Interviewer: The target is a DUF2442 domain-containing protein from Burkholderiaceae: MVITEEQVTAAEARMKKRVSQTPVARKAFFFQGNVVLVLSNGERFSFRPEQAQGLENARPDDLREIEISPLGDGLHFPALDADLSVPSLLRGVFGSKSWMRSHR

The starting nanobody, numbered sequentially like the target, is: EVQLVESGGGLVQPGRSLTLSCAASGFTVEHFLMGWYRQAPGKQRELVAAIDVFGTKYADSVKGRFTISRDNAKNSIYLQMNSLRPEDTALYYCARLFIIDDEIQALYWGQGTQVTVSS

The predicted pose of the binder on its target:
């Protein structure tokens, strides 16, 4: 069966619509050395604590509790009093603008 | 801008090996679920292999022959294909993946690299 150009374009359009929504965190937890986010669009995003501002010296016990903001766009780490932006993490930005400016 | 560039395809004889590469830009592969899809002539795209920081998954048809891997320093993933068969002939795509209803689906695709296994 030969897939037409129109069928391929339609499938791509359905993909883009489904994933065009701004993803938010549904779950966040620490597992096997990584902070793991389960996102609203079905993606899984993981990072090591030492990669992010405020978590550089985190111990596993400090990451046992991770709070997600009501809209799912923010993470709070109570034991470290640290905050991260989910949209920023997804763009590869692992610190606040203030932190980024001070680390030029 | 997210970009995925596949390379390493070619014409090979049955029983031989080939390594596919995928260079990513616009995001860091380490943090995402990544994988390889393939599309044989007249067939739909099918998942071949997936990788994240915790492990790998393979289609039954390639288990034991193909190995997916990641090189974070090069921001790349690879597909080592051993014991190639004519049935592996396909256009191979690198993809950034997501999961919906327990199904893995592609979010972003590369342009593909052709693998042809023929005498």
């Amino acid at each position: 069966m030969v897939i037409t150009e129109e069928q391929v374009t339609a499938a791509e359009a359905r993909m883009k619509k489904r994933v065009s929504q701004t993803p938010v965190a549904r779950k966040a937890f620490f597992f096997q050395g990584n902070v793991v986010l389960v996102l609203s669009n079905g993606e899984r995003f993981s990072f090591r604590p030492e990669q992010a501002q405020g978590l550089e010296n985190a111990r596993p016990d400090d990451l046992r509790e991770i709070e997600i903001s009501p809209l799912g766009d923010g993470l709070h780490f109570p034991a470290l009093d640290a905050d991260l932006s989910v949209p920023s993490l997804l763009r590869g930005v692992f610190g606040s603008k203030s932190w980024m400016r001070s680390h030029r | 801008e997210v970009q995925l560039v596949e390379s390493g395809g070619g014409l090979v004889q049955p029983g031989r090996s080939l390594t596919l590469s995928c260079a990513a830009s616009g995001f860091t592969v380490e943090h995402f679920l990544m994988g390889w899809y393939r599309q044989a002539p007249g067939k739909q795209r099918e998942l071949v292999a997936a990788i994240d920081v915790f492990g790998t998954k393979y289609a039954d048809s390639v288990k034991g022959r193909f190995t997916i891997s990641r090189d974070n320093a090069k921001n790349s993933i690879y597909l080592q294909m051993n014991s190639l068969r004519p049935e592996d002939t396909a256009l191979y795509y690198c993809a950034r993946l997501f999961i919906i209803d327990d199904e893995i689906q592609a979010l972003y695709w590369g342009q593909g690299t052709q693998v042809t296994v023929s005498s």

Designer: Every structure and outcome here is a computed prediction, not a laboratory measurement.

Interviewer: The binder's Thr28, in CDR1, has no steady contact with the target. How does T28P compare with the starting design?

Designer: It is predicted to outperform it and becomes the incumbent, the design to beat. Pro28 rests against the target's Arg91 and Gly92, although the binder's Leu107 leaves target Val19. The ring probably adds packing surface and may stiffen the loop.

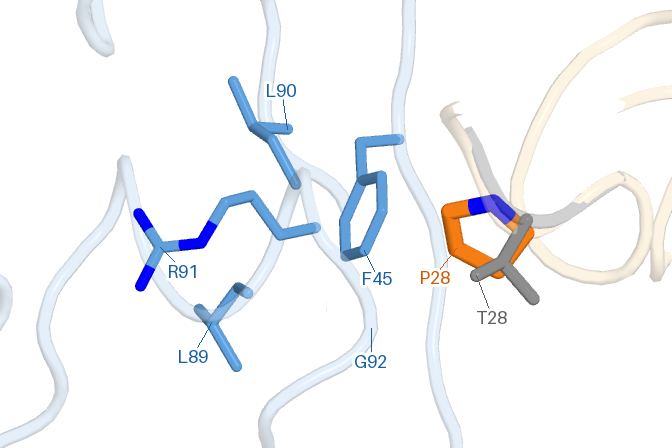
T28P near target Arg91 and Gly92, with the old binder laid onto the new pose, the old side chain gray, the new one orange and target residues blue. Here and below, any dashes link polar atoms that lie close in one sampled model; the text follows the consensus of the predictions, so the two can differ.

Interviewer: Glu30 in CDR1 hydrogen-bonds to target Gln51. Is E30M a gain, a loss or neutral for binding?

Designer: A large predicted loss, with no reliable placement of the binder. Methionine lacks the carboxylate that accepts this bond, which may be the reason.

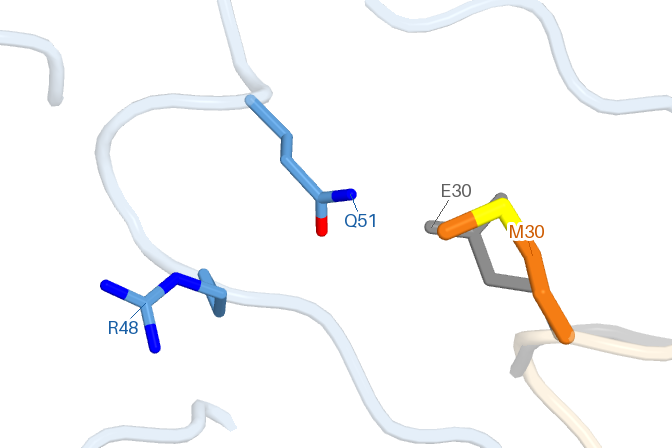
E30M beside target Arg48 and Gln51.

Interviewer: Arg96 in CDR3 forms a salt bridge with target Glu43. Is binding stronger or weaker with R96H?

Designer: Much weaker in the prediction, and the binding mode becomes uncertain. Histidine is shorter and mostly uncharged, so it probably cannot maintain the bridge.

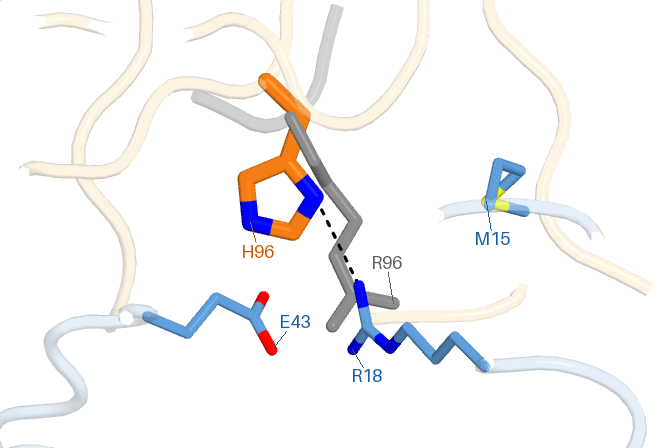
R96H with target Met15, Arg18 and Glu43.

Interviewer: His31 in CDR1 lies against target Phe45, Phe47 and Phe94, and both its backbone and side chain hydrogen-bond to the backbone of target Ser46. Is H31L good or bad for binding?

Designer: Very bad, as modelled, and no convincing complex emerges. Leucine might suit the aromatic neighbours, but its side chain cannot hydrogen-bond, which suggests that hydrophobicity alone is insufficient here.

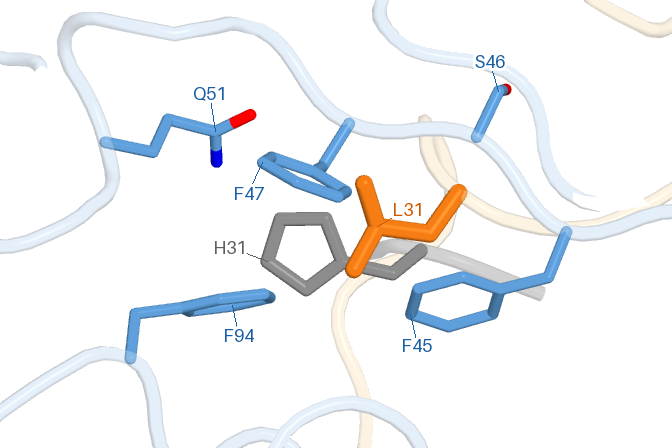
H31L among target Phe45, Ser46, Phe47 and Phe94.

Interviewer: Leu107 in CDR3 now touches target Met15. How does L107K fare against the incumbent?

Designer: It is expected to underperform. Lys107 only grazes target Arg14, and the binder shifts, bringing its Arg45, Leu47 and Lys57 against target Ala13, Val8 and Met1, respectively. Trading a hydrophobic contact for a positive charge near an arginine may outweigh those additions.

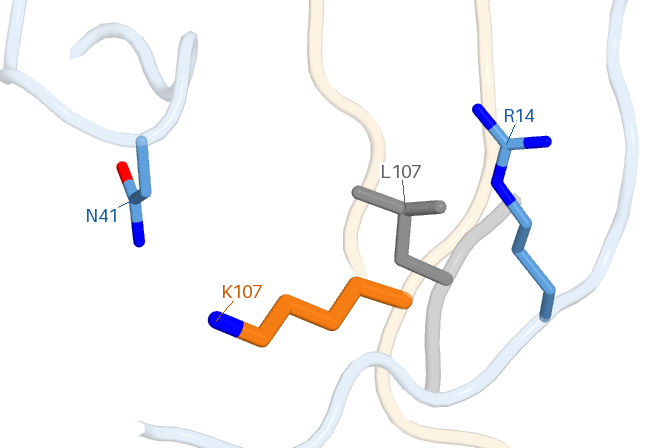
L107K near target Arg14 and Asn41, with the old binder laid onto the new pose.

Interviewer: H31Y replaces the binder histidine that meets the target's phenylalanine cluster and Ser46. Gain, loss or neutral?

Designer: A large computed loss, leaving no trustworthy pose to inspect. Tyrosine is aromatic, but its hydroxyl probably sits too far out to reproduce histidine's side-chain bond.

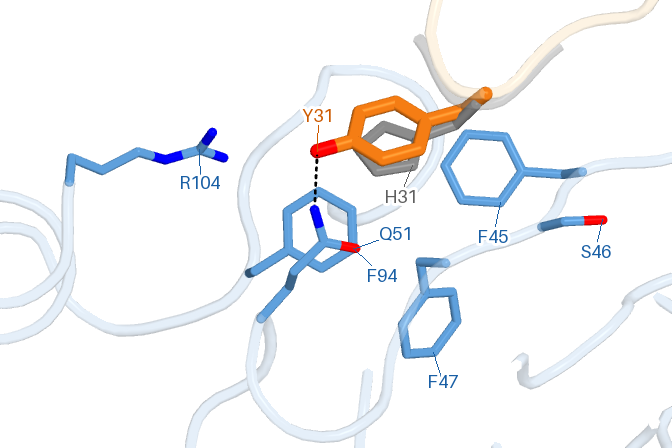
H31Y with target Phe45, Ser46, Phe47, Phe94 and Arg104.

Interviewer: Val53 in CDR2 contacts target Asn34 and Ser46. Stronger or weaker with V53P?

Designer: Stronger, by prediction, so V53P joins T28P in the incumbent. Pro53 keeps only the Ser46 contact, and the binder's Phe54 now reaches that serine too. Proline may hold the loop in a shape that seats its neighbour better.

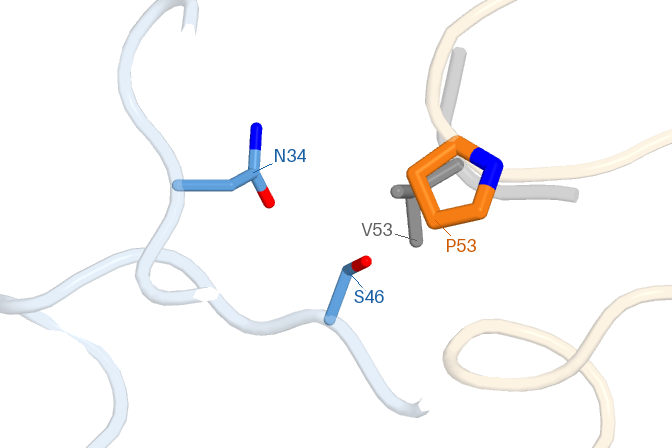
V53P beside target Asn34 and Ser46.

Interviewer: In this incumbent, His31 still meets the target's phenylalanines, and both touches and bonds to target Ser46. Is H31Y good or bad in this setting?

Designer: Bad for predicted binding, so histidine stays. Tyr31 keeps the packing and the bond between backbones but loses the side-chain bond to Ser46. That points to this bond as part of histidine's advantage.

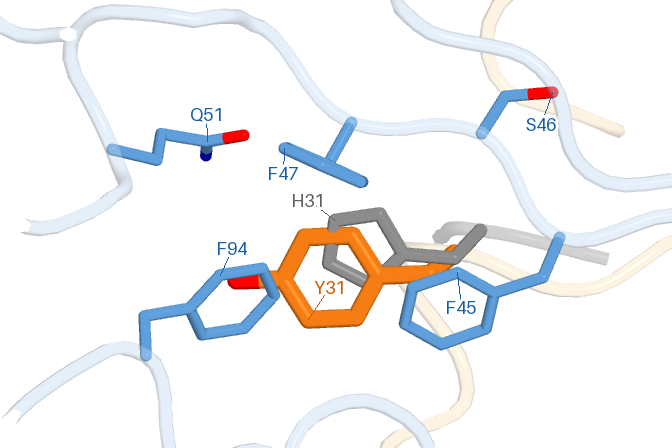
H31Y in the Pro53 binder, among target Phe45, Ser46, Phe47 and Phe94.

Interviewer: Phe98 in CDR3 sits against target Gly42 and Glu43. How does F98A compare with the incumbent?

Designer: It is predicted to outperform it by a wide margin and is carried forward. Ala98 touches the same residues, while the binder's Leu107 gains a contact with target Asn41. The ring was apparently unnecessary, and removing it may let CDR3 settle more comfortably along the target strand.

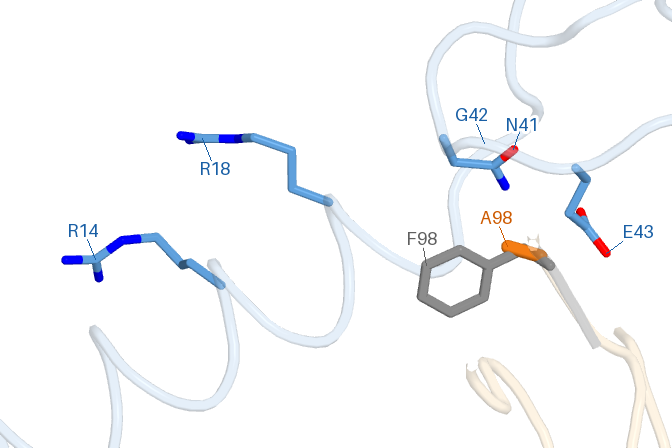
F98A near target Asn41, Gly42 and Glu43.

Interviewer: Phe27 in CDR1 only brushes target Leu90. Would you call F27R a gain, a loss or neutral?

Designer: A predicted loss, even though Arg27 forms a salt bridge with target Glu43 and the binder's Gln44 meets target Val2. Those contacts do not explain the result. Perhaps phenylalanine supports the loop's fold, or the new arginine competes with binder Arg96.

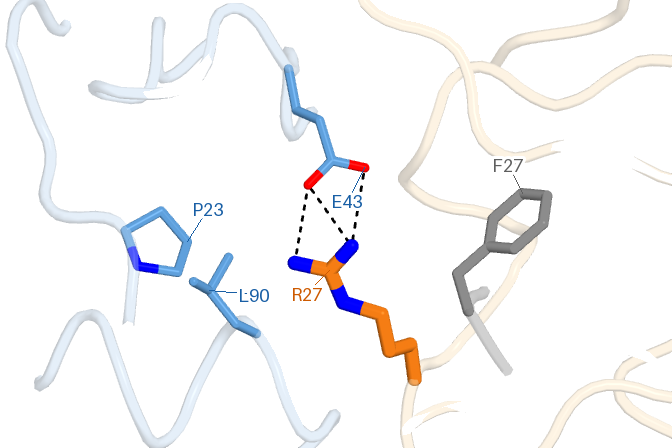
F27R with target Pro23, Glu43 and Leu90.

Interviewer: The binder's His31 retains its aromatic neighbours and its bonds to target Ser46. Does H31V make binding stronger or weaker?

Designer: Far weaker, as computed. Val31 keeps the backbone pairing and touches target Phe45, Ser46 and Phe47, but loses the side-chain bond and target Phe94. Binder Pro28 also loses target Arg91. Valine seems too short and too nonpolar for this site.

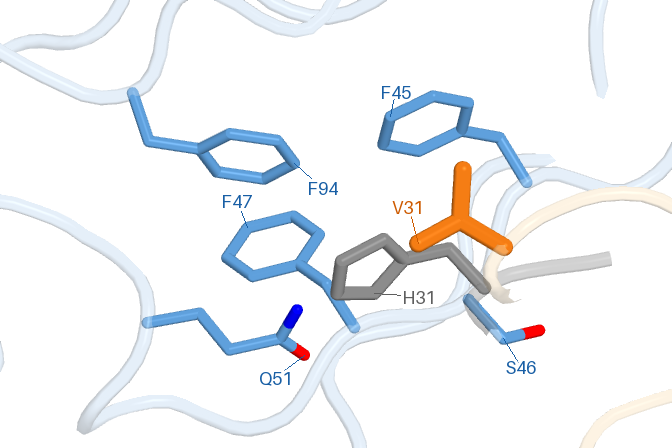
H31V among target Phe45, Ser46, Phe47 and Phe94.

Interviewer: Asp52 in CDR2 makes no lasting target contact. Good or bad: D52E?

Designer: Bad, according to the prediction. Glu52 finds no steady partner on the target either, and binder Phe54 loses target Ser46. The longer side chain may disturb the loop's shape despite carrying the same charge.

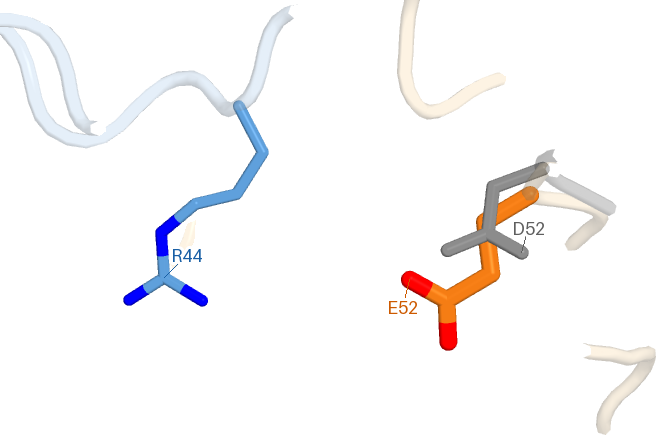
D52E near target Arg44.

Interviewer: The binder's Pro28 rests on target Arg91 and Gly92. How does P28I measure up?

Designer: It is expected to match the incumbent, which keeps proline. Ile28 touches only Gly92, and binder Pro53 loses target Ser46. A nonpolar side chain against Gly92 may therefore matter more than proline's rigidity.

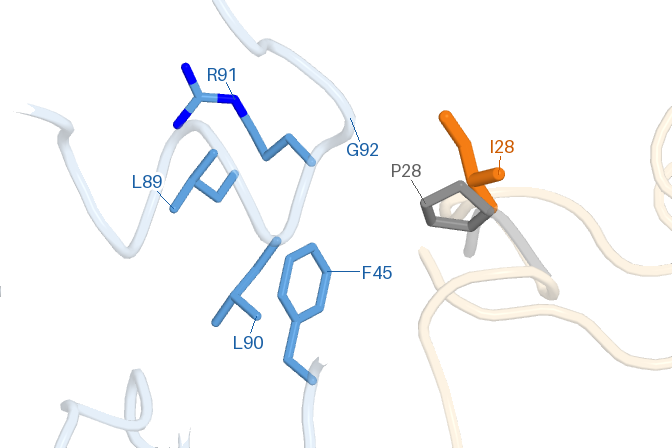
P28I beside target Leu90, Arg91 and Gly92.

Interviewer: H31D puts aspartate where the binder's histidine bonds to target Ser46 amid the phenylalanines. Gain, loss or neutral?

Designer: A large predicted loss, with no dependable docking arrangement. Aspartate probably cannot replace histidine's hydrogen bond, and burying its charge among aromatic rings would be costly.

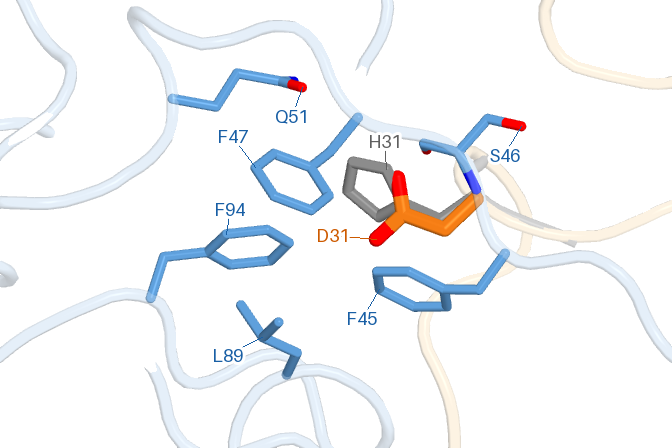
H31D laid onto the earlier design's pose, with target Phe45, Ser46, Phe47 and Phe94.

Interviewer: Phe32 in CDR1 spans target Glu43, Phe45 and Leu90. Is the F32V variant stronger or weaker?

Designer: Weaker, as modelled. Val32 reaches only Phe45, which binder Pro28 now also touches. The larger ring is probably needed to bridge the target's strand and the helix bearing Leu90.

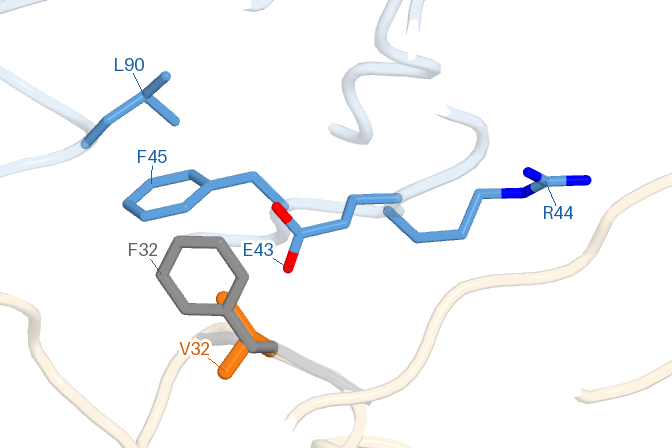
F32V with target Glu43, Phe45 and Leu90.

Interviewer: Phe54 in CDR2 covers target Phe31, Gln32, Asn34, Val36 and Ser46. Is F54L good or bad?

Designer: Neither: predicted binding is about equal, and the incumbent stays. Leu54 retains only Phe31 and Asn34, suggesting that a smaller hydrophobic side chain supplies most of what this patch needs.

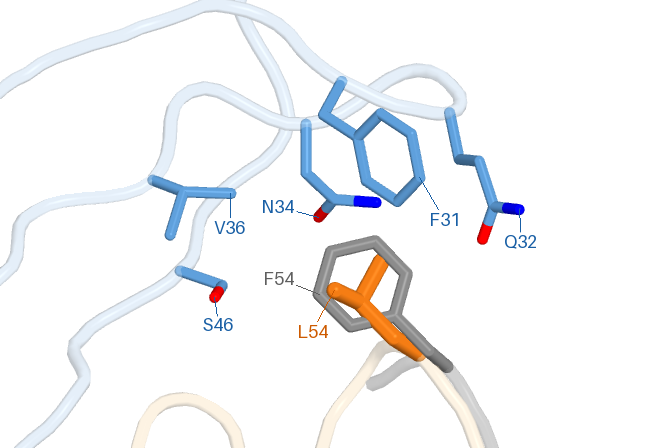
F54L against target Phe31, Gln32, Asn34, Val36 and Ser46.

Interviewer: Which design comes out best overall?

Designer: The one carrying the substitutions T28P, V53P and F98A, predicted to bind far better than the start and with a confidently modelled interface: EVQLVESGGGLVQPGRSLTLSCAASGFPVEHFLMGWYRQAPGKQRELVAAIDPFGTKYADSVKGRFTISRDNAKNSIYLQMNSLRPEDTALYYCARLAIIDDEIQALYWGQGTQVTVSS

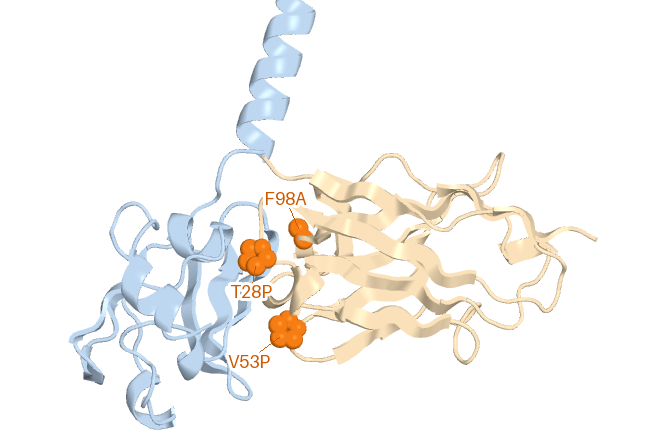
The final complex, with the target pale blue, the binder pale orange and the side chains from T28P, V53P and F98A as orange spheres.

Interviewer: What does this target want from a binder?

Designer: The predictions favor pairing with its strand from Gly42 to Phe47, with the backbones of binder His31 and Ile99 bonded to target Ser46 and Gly42. Histidine at 31 combines aromatic packing with a side-chain hydrogen bond, and leucine, tyrosine, valine and aspartate all fall short. Around it, the binder does best with Glu30 facing target Gln51, Arg96 paired with target Glu43, and Phe32 reaching from strand to helix.

They also favor proline or isoleucine at binder position 28, proline at 53, a small alanine at 98, and phenylalanine or leucine at 54. They argue against arginine at 27, lysine at 107 and lengthening Asp52 to glutamate. Extra contacts, even a salt bridge, do not by themselves improve predicted binding.